Varying a nanobody against a DUF3240 domain-containing protein

The target is a DUF3240 domain-containing protein, or possibly one domain of it. Its site is a helical surface that mixes acidic and hydrophobic side chains with a lysine.

Target sequence: MQNQTLSIDIYFKDTLKDAIVDMLLEDGYDDFFYIPCAKYASNFLLQSASEQVSGRQEYGLFRMFIDEQKAQFIINKLLQAFGKEDMRIYTHCTTQI

Starting nanobody: QGQLVESGGGLVQPGGSLRLSCADAGDGLSISIVAWYRQAPGKERELVARIYTGGYTDYADFVKGRFTISRDNAKSTLYLQMNSLKPEDTAMYYCARRRLIILRLSPRYWGQGTRVTVSA

The two are predicted to dock like this:
Amino acid sequence: MQNQTLSIDIYFKDTLKDAIVDMLLEDGYDDFFYIPCAKYASNFLLQSASEQVSGRQEYGLFRMFIDEQKAQFIINKLLQAFGKEDMRIYTHCTTQI
Amino acid sequence: QGQLVESGGGLVQPGGSLRLSCADAGDGLSISIVAWYRQAPGKERELVARIYTGGYTDYADFVKGRFTISRDNAKSTLYLQMNSLKPEDTAMYYCARRRLIILRLSPRYWGQGTRVTVSA
Repeated sequence: MQNQTLSIDIYFKDTLKDAIVDMLLEDGYDDFFYIPCAKYASNFLLQSASEQVSGRQEYGLFRMFIDEQKAQFIINKLLQAFGKEDMRIYTHCTTQI
Repeated sequence: QGQLVESGGGLVQPGGSLRLSCADAGDGLSISIVAWYRQAPGKERELVARIYTGGYTDYADFVKGRFTISRDNAKSTLYLQMNSLKPEDTAMYYCARRRLIILRLSPRYWGQGTRVTVSA
């Protein structure tokens, strides 16, 4: 049986970082990349723009490459745990060389 | 260092209910992944229910819908409400915790267990 390998990109508000990491590690996903980043142009930020130094929110990106079946399970769990307001997940089909 | 102390086990008839408690004398439940595991005679220890640090809960397939895990951070206590108990739920039940340290999880710290027996 051939499973498709997916690239999973998890963008998250920095305040969620440790909670996401502890879920990934507890569930056995211990091979992912972390890229700090920033998110621009949020309606939420406009309401609190006087509190922002740069006009952007601190975010992070976790990227991992896993089989499609495992990806569906962990993606669903992450969405149920953290919702879609402060976290976004994107997938892309990949070919492992 | 914190100790995990389980209580609330006992003998109960099928269809009955029990509430297990786990007190943590240390500092840990609100910053830890916390869980109940069980071990029946001759079987390996298996996950029953878990709360991740952010509050999300999950359950083993065999117990979903009958058991509810919860915690009271103010009392440093973890609970397992067990309803509609079946004979196959007979086991020693263990409280466990572990926490994220930098980029890795600590080893699990275990309680001594409380026995649940479900029989007519």

Numbering runs sequentially along each chain, not by an antibody scheme. The site spans two stretches of the target, from Asp18 to Asp27 and from Lys77 to Phe82. All structures and binding outcomes here are computed predictions, not laboratory measurements.

Each step edits the parent, meaning the best design so far. Edited residues always belong to the nanobody, whose binding loops are CDR1, CDR2 and CDR3.

Q: Step 1 makes V34L, T53P and L105F. Val34 in CDR1 has no lasting contact, Thr53 in CDR2 hydrogen-bonds to target Asp22, and Leu105 in CDR3 rests against target Leu25 and Glu26. True or false: the variant is predicted to outperform the parent.

A: False, it is predicted to underperform badly. No reliable pose emerges. Proline cannot donate threonine's hydrogen bond, which may contribute.

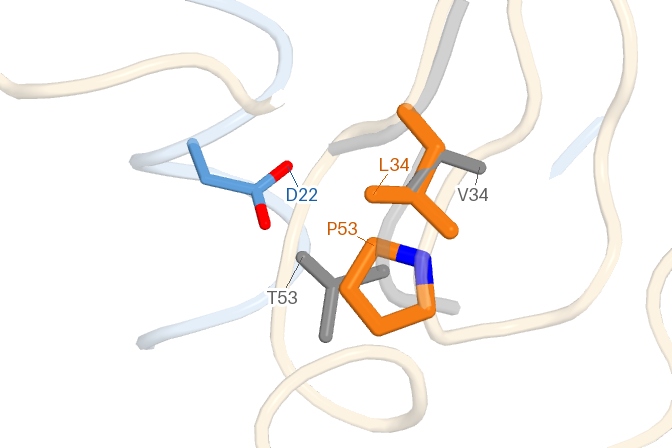
T53P and V34L overlaid on the parent's pose, with old side chains gray, new ones orange and target Asp22 blue. Dashes in these pictures mark polar contacts in a single prediction; a bond that most other predictions lack is treated as absent in the text.

Q: Step 2 makes Y52E, Y56I and L100N. In CDR2, Tyr52 hydrogen-bonds to target Asp27 and Lys77, Tyr56 to target Gln80, and both cover target Met23. Leu100 in CDR3 touches target Val21. True or false: these edits cost predicted binding.

A: True, much is lost. The model cannot place the variant with confidence. Glutamate probably clashes with the acidic surface, and two broad rings are gone.

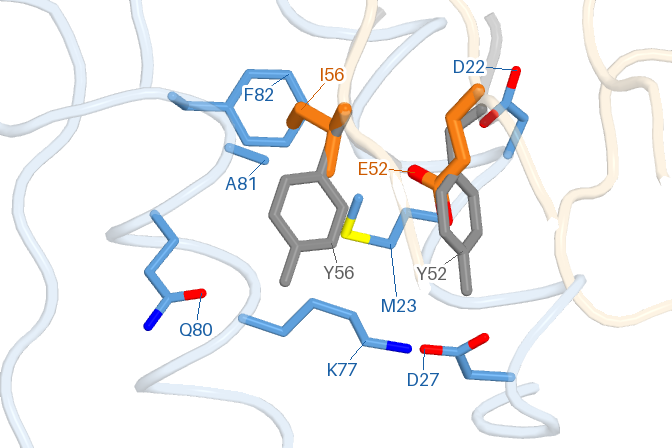
Y52E and Y56I on the parent's pose, near target Met23, Asp27, Lys77 and Gln80.

Q: Step 3 makes only T53P and L105F, altering the contacts with target Asp22, Leu25 and Glu26. What outcome for binding would you anticipate?

A: A steep predicted decline. Again there is no dependable pose, so step 1's loss does not require V34L. The other two edits remain unseparated.

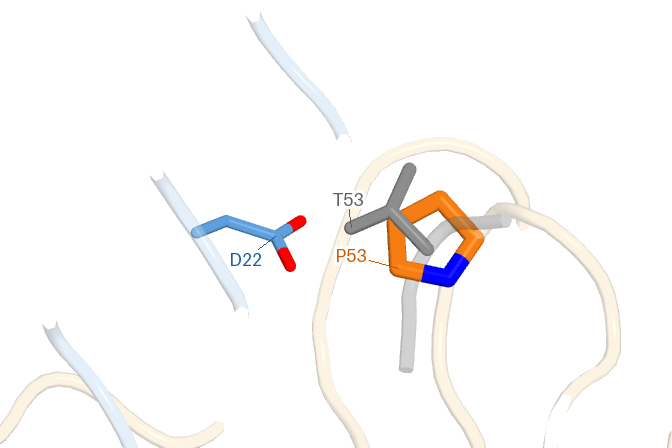
T53P on the parent's pose, beside target Asp22.

Q: Step 4 makes D58T, I102P and L105Y. Asp58 in CDR2 forms a salt bridge with target Lys77, Ile102 in CDR3 has no regular partner, and Leu105 meets target Leu25 and Glu26. Tag the prediction: better, worse or tie.

A: Worse. The pose shifts: Pro102 reaches target Leu25, Thr58 and Tyr105 hold no stable contact, and binder Arg50 trades its bridge to target Asp27 for one to Asp22. The new contacts apparently do not repay the lost ones.

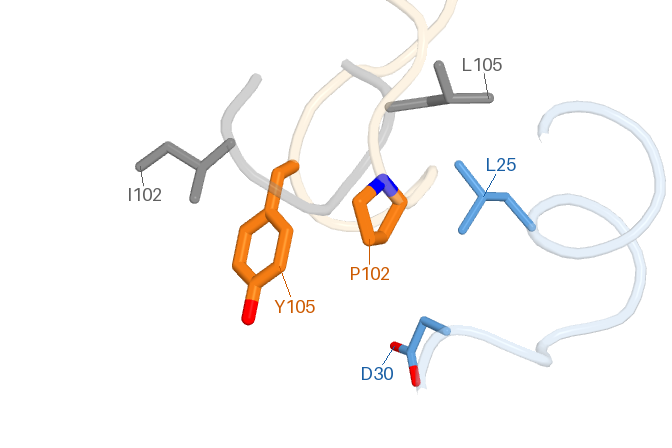
L105Y and I102P near target Leu25 and Asp30, with the parent laid onto the new pose.

Q: Step 5 makes Y52W, Y56Q and L105H. The tyrosines share target Met23 and Lys77, while Leu105 lies against target Leu25 and Glu26. Report the expected binding relative to the parent.

A: Likely severely impaired. No convincing complex results. Tryptophan keeps an aromatic ring but lacks tyrosine's hydroxyl, and the other replacements are more polar, so both bonding and packing may suffer.

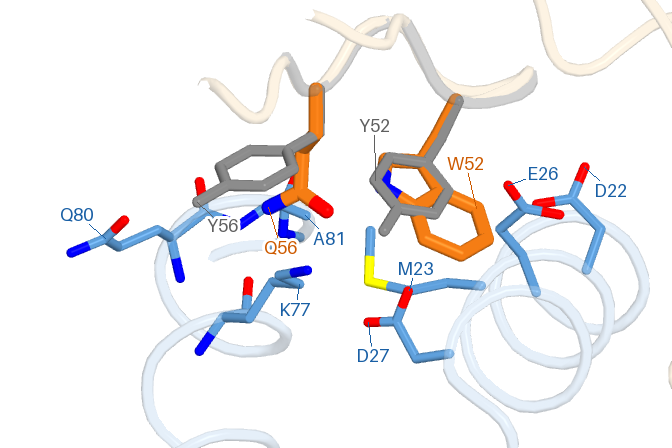
Y56Q and Y52W on the parent's pose, near target Met23, Asp27 and Lys77.

Q: Step 6 makes R98E, L103G and R108Y in CDR3. Both arginines form salt bridges with target Glu26, and Leu103 grazes target Leu25. Categorise the prediction: affinity-enhancing, affinity-reducing or affinity-neutral.

A: Strongly affinity-reducing in the model. Placement becomes uncertain. Removing two positive partners of target Glu26, and making one negative, is the likeliest cause.

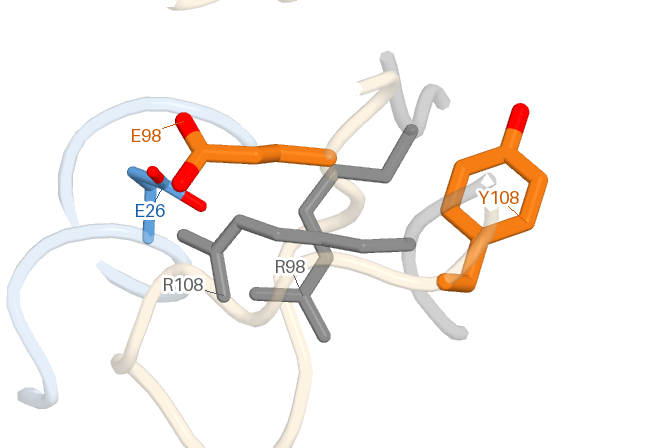
R98E and R108Y on the parent's pose, around target Glu26.

Q: Step 7 makes L29I, L103Y and R104Q. Leu29 in CDR1 and Arg104 in CDR3 lack lasting contacts, and Leu103 brushes target Leu25. True or false: the variant is predicted to outperform the parent.

A: True, and it becomes the parent, carrying all three edits. Tyr103 and Gln104 only skim target Leu25, Ile29 has no steady partner, and binder Tyr52 gains packing against target Lys77. The benefit may be indirect and cannot be assigned to one edit.

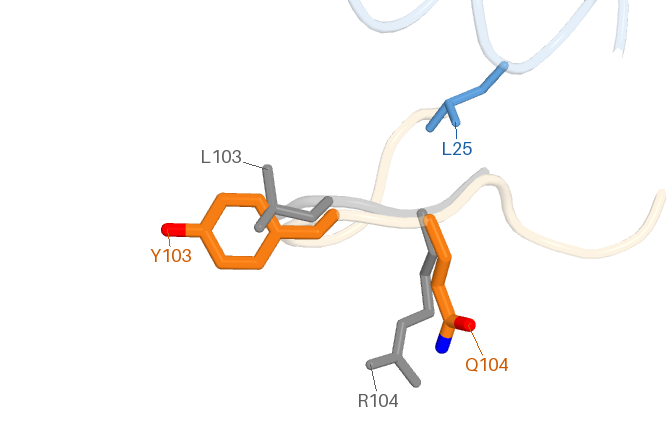
L103Y and R104Q beside target Leu25.

Q: Step 8 makes T53H, Y56R and Y103A. Thr53 bonds to target Asp22, Tyr56 lies across target Met23, Lys77, Gln80 and Ala81, and Tyr103 grazes target Leu25. True or false: these edits cost predicted binding.

A: True, and the loss is large. No trustworthy pose is found. Histidine may crowd target Asp22, while arginine would bring positive charge near target Lys77.

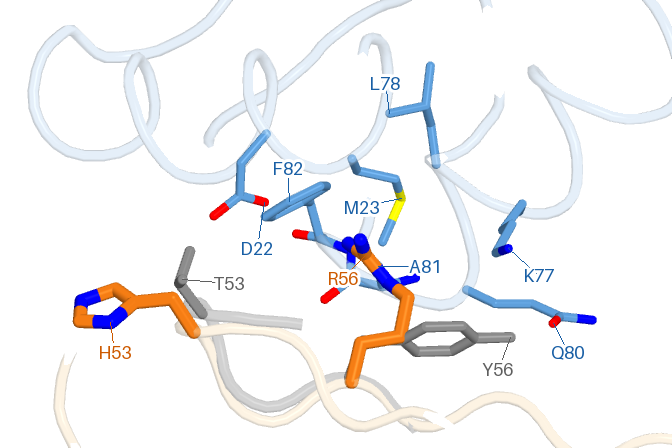
Y56R and T53H on the parent's pose, near target Asp22, Met23 and Lys77.

Q: Step 9 makes I102G, Y103G and Q104R. Ile102 has no consistent contact, while Tyr103 and Gln104 lightly touch target Leu25. What outcome for binding would you anticipate?

A: A predicted improvement, and all three edits pass into the new parent. Gly102 still lacks a partner, and Gly103 and Arg104 just brush target Leu25, so contacts do not explain the gain. Since Gly103 is tolerated here, the arginine edits look more responsible for step 6.

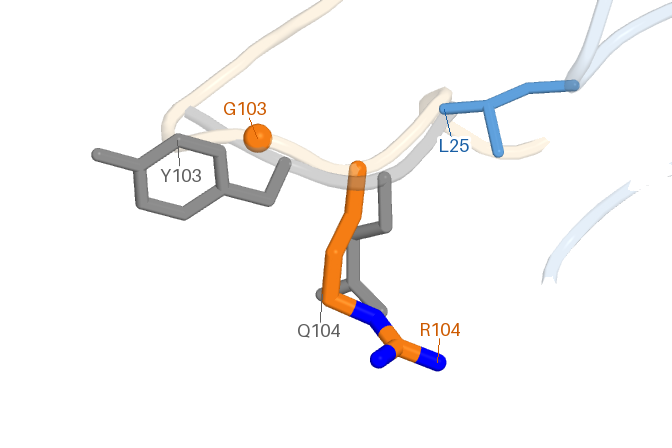
Y103G and Q104R beside target Leu25.

Q: Step 10 makes G54S and R104W. Gly54 in CDR2 only just reaches target Ala19, and Arg104 skims target Leu25. Tag the prediction: better, worse or tie.

A: Better, and both edits are carried forward. Ser54 settles against target Phe82, Trp104 stays marginal at target Leu25, and binder Leu105 adds contact with target Asp22. Serine may fill a small gap, although either edit could supply the gain.

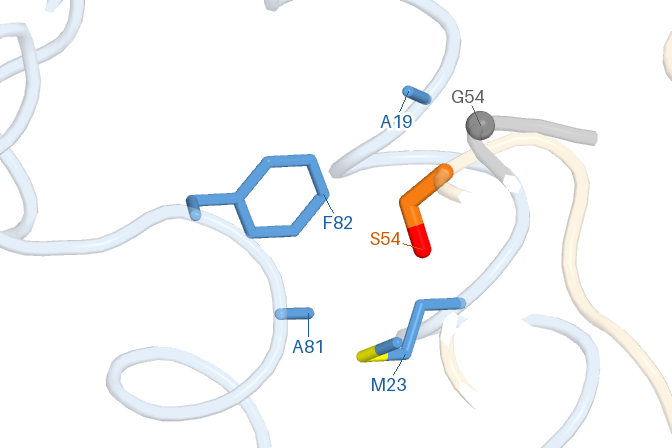
G54S among target Ala19, Met23, Ala81 and Phe82.

Q: Step 11 makes Y52K and Y56W. Tyr52 bonds to target Asp27 and Lys77, and Tyr56 covers target Met23, Lys77, Gln80 and Ala81. Report the expected binding relative to the parent.

A: Likely greatly impaired. The variant has no credible placement. Lysine's charge could suit the nearby acids, but it probably cannot replace a ring, and tryptophan may be too bulky.

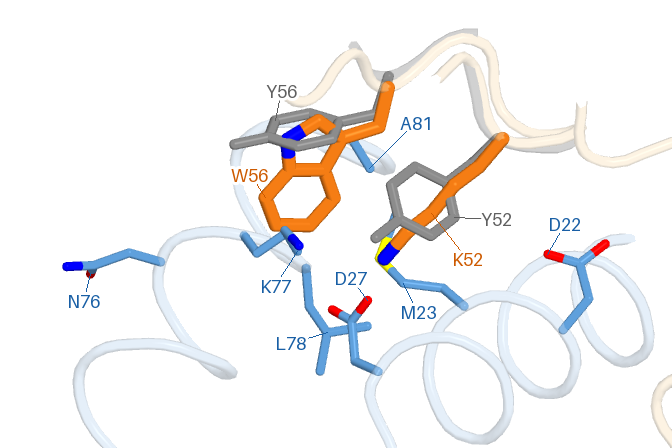
Y52K and Y56W on the parent's pose, near target Met23, Asp27 and Lys77.

Q: Step 12 makes Y52D and R108S. Tyr52 lies against target Met23, Glu26 and Asp27, and Arg108 pairs with that same Glu26. Categorise the prediction: affinity-enhancing, affinity-reducing or affinity-neutral.

A: Sharply affinity-reducing, as computed. The pose is unresolved. Both edits make the binder more negative opposite an acidic patch, which suggests repulsion on top of lost contacts.

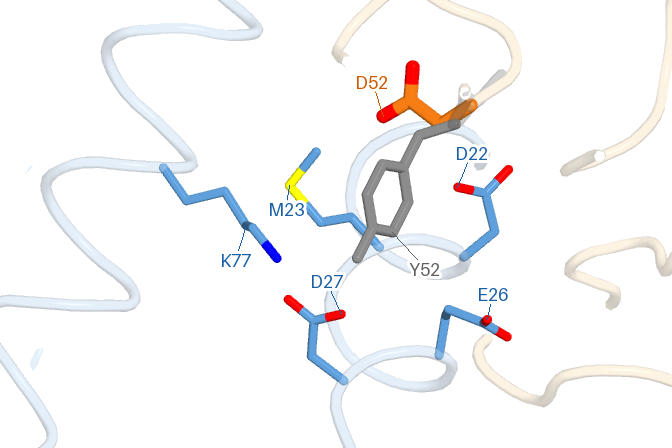
Y52D on the parent's pose, near target Met23, Glu26 and Asp27.

Q: Step 13 makes Y52F, Y56R and L100N. Tyr52 bonds to target Asp27 and Lys77, Tyr56 reaches across target Met23 and Ala81, and Leu100 now touches target Asp18 and Val21. True or false: the variant is predicted to outperform the parent.

A: False, it is predicted to fall far behind. No reliable complex is modelled. Phenylalanine removes only the bonding hydroxyl, but the two less conservative edits could equally explain the loss.

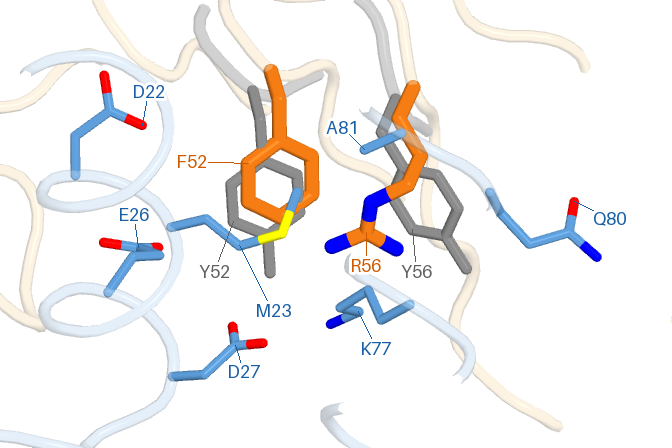
Y52F and Y56R on the parent's pose, near target Met23, Asp27 and Lys77.

Q: Step 14 makes T53K, Y56S and L100I. Thr53 bonds to target Asp22, Tyr56 covers the patch around target Met23, and Leu100 meets target Asp18 and Val21. True or false: these edits cost predicted binding.

A: True, a great deal is lost. New contacts cannot be assigned confidently. Serine is probably too small to replace the ring, and lysine may be too long despite its complementary charge. The milder L100I cannot be judged separately.

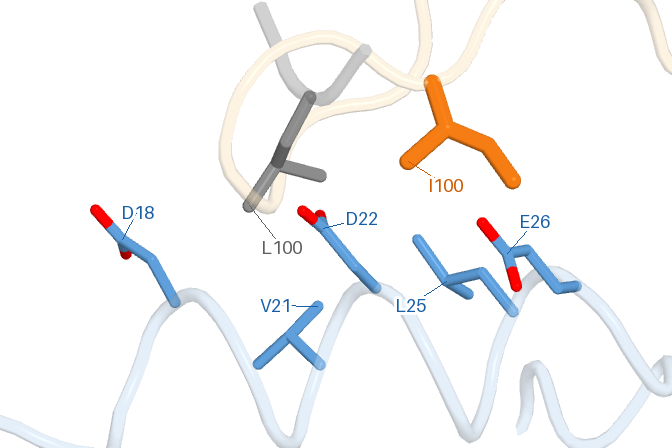
L100I near target Asp18, Val21 and Leu25.

Q: Step 15 makes T53N, Y56R and G103A. Thr53 engages target Asp22, Tyr56 leans on target Met23 and Lys77, and Gly103 grazes target Leu25. What outcome for binding would you anticipate?

A: A large predicted decline. No clear pose survives. Asparagine can donate a hydrogen bond, though with different geometry. Y56R recurs from steps 8 and 13, making it a suspect without isolating it.

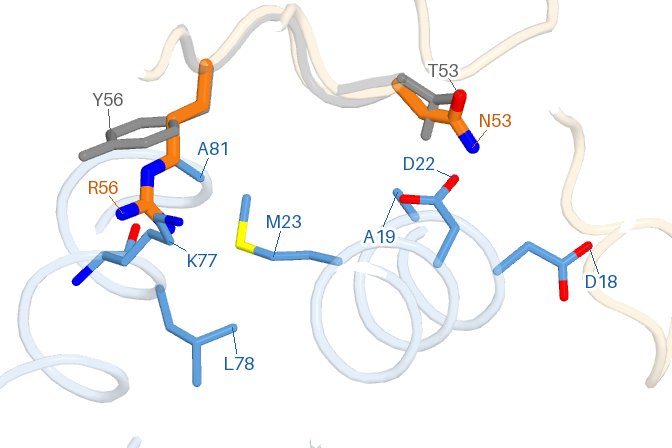
Y56R and T53N on the parent's pose, near target Asp22, Met23 and Lys77.

Q: Step 16 makes T53P, D58E and L105F. Thr53 bonds to target Asp22, Asp58 pairs with target Lys77, and Leu105 contacts target Asp22, Leu25 and Glu26. Tag the prediction: better, worse or tie.

A: Worse, by a wide margin. The binder shifts, putting Pro53 against target Leu16 and Phe82. Glu58 scarcely reaches target Lys77, Phe105 has no lasting contact, and binder Arg50 loses its bridge to target Asp27. The new hydrophobic contacts seem a poor exchange for the polar ones.

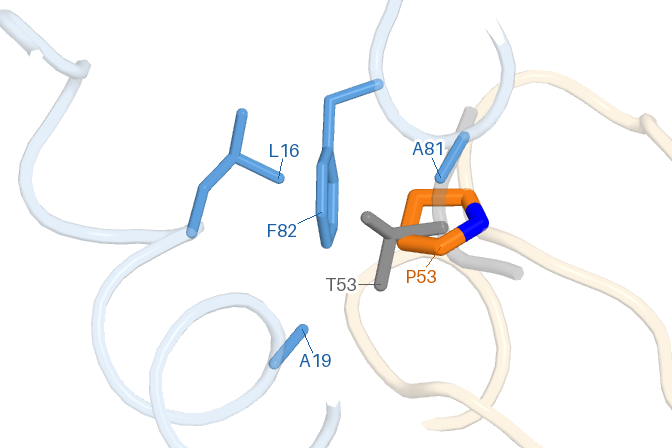
T53P near target Leu16 and Phe82, with the parent laid onto the new pose.

Q: Step 17 makes T53P, G103F and L105F. Thr53 and Leu105 share target Asp22, Leu105 also meets target Leu25 and Glu26, and Gly103 brushes that Leu25. Report the expected binding relative to the parent.

A: Likely heavily impaired. The pose shifts again, with Pro53 against target Leu16 and Phe82. Phe105 touches target Leu25, Phe103 finds no steady partner, and binder Ile33 leaves target Asp22 and Glu26. Asp58 is unedited, so the shared T53P and L105F pair probably drives the displacement.

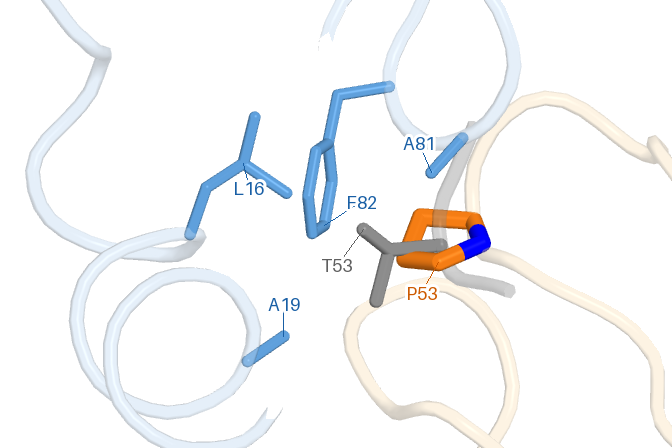
T53P among target Leu16, Ala19, Ala81 and Phe82, with the parent laid onto the new pose.

Q: Step 18 makes Y56D, W104V and R108Y. Tyr56 covers target Met23, Lys77, Gln80 and Ala81, Trp104 skims target Leu25, and Arg108 bridges to target Glu26. Categorise the prediction: affinity-enhancing, affinity-reducing or affinity-neutral.

A: Predicted to be strongly affinity-reducing. The model settles on no firm arrangement. Any attraction between aspartate and target Lys77 is presumably outweighed by losing a ring and a salt bridge.

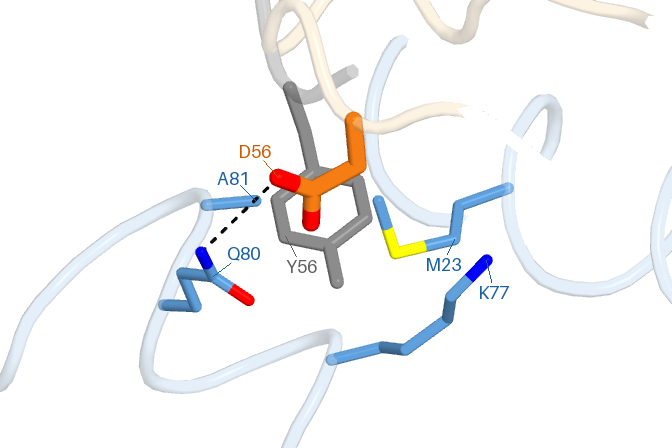
Y56D near target Met23, Lys77, Gln80 and Ala81.

Q: Step 19 makes I31S, T53I and S54L. Ile31 in CDR1 has no stable contact, Thr53 bonds to target Asp22, and Ser54 rests on target Phe82. True or false: the variant is predicted to outperform the parent.

A: False, it is predicted to do far worse. Its pose is uncertain. Isoleucine keeps threonine's branching without the hydroxyl, and leucine may overfill the space beside target Phe82.

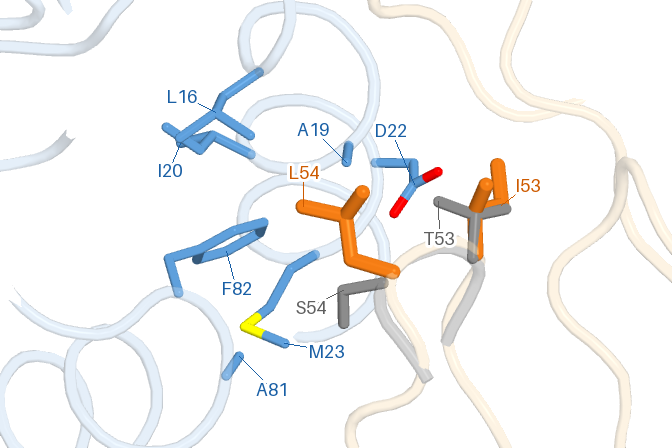
S54L and T53I on the parent's pose, near target Ala19, Asp22 and Phe82.

The best design is the variant from step 10, which differs from the start by L29I, G54S, I102G, L103G and R104W. It ranks far above the start in predicted binding, with a moderately confident modelled interface.

Final nanobody: QGQLVESGGGLVQPGGSLRLSCADAGDGISISIVAWYRQAPGKERELVARIYTSGYTDYADFVKGRFTISRDNAKSTLYLQMNSLKPEDTAMYYCARRRLIGGWLSPRYWGQGTRVTVSA

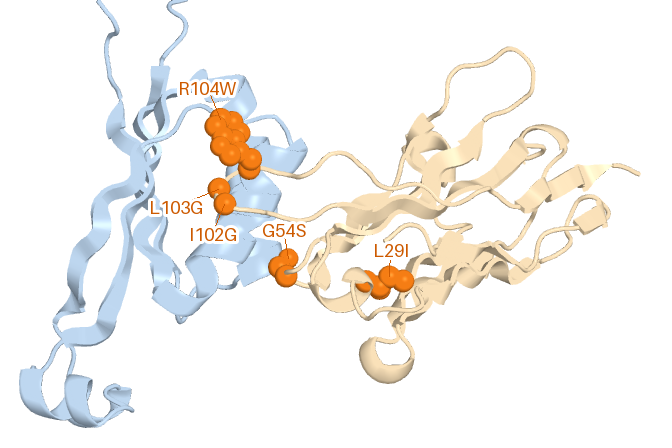
The final complex, with the target pale blue, the binder pale orange and side chains that differ from the start as orange spheres.

The predictions favor a binder that answers this target's charges. Binder Arg50, Arg98 and Arg108 surround target Glu26, with Arg50 also reaching target Asp27, while binder Asp58 pairs with target Lys77. In CDR2, they favor tyrosines at 52 and 56 over target Met23, the first also bonding to target Asp27 and Lys77. Small hydroxyl side chains lie between them: Thr53 for target Asp22 and Ser54 beside target Phe82.

Aliphatic binder residues Ile33, Leu100 and Leu105 complete the packing, whereas positions 102 to 104 make little contact and accept varied side chains. Because edits always come in groups, and binder Ile33 and Arg50 are never varied, individual preferences remain inferences. The predictions weigh against replacing either tyrosine, removing positive charge opposite target Glu26, putting proline or larger residues at 53, and placing an aromatic ring at 105.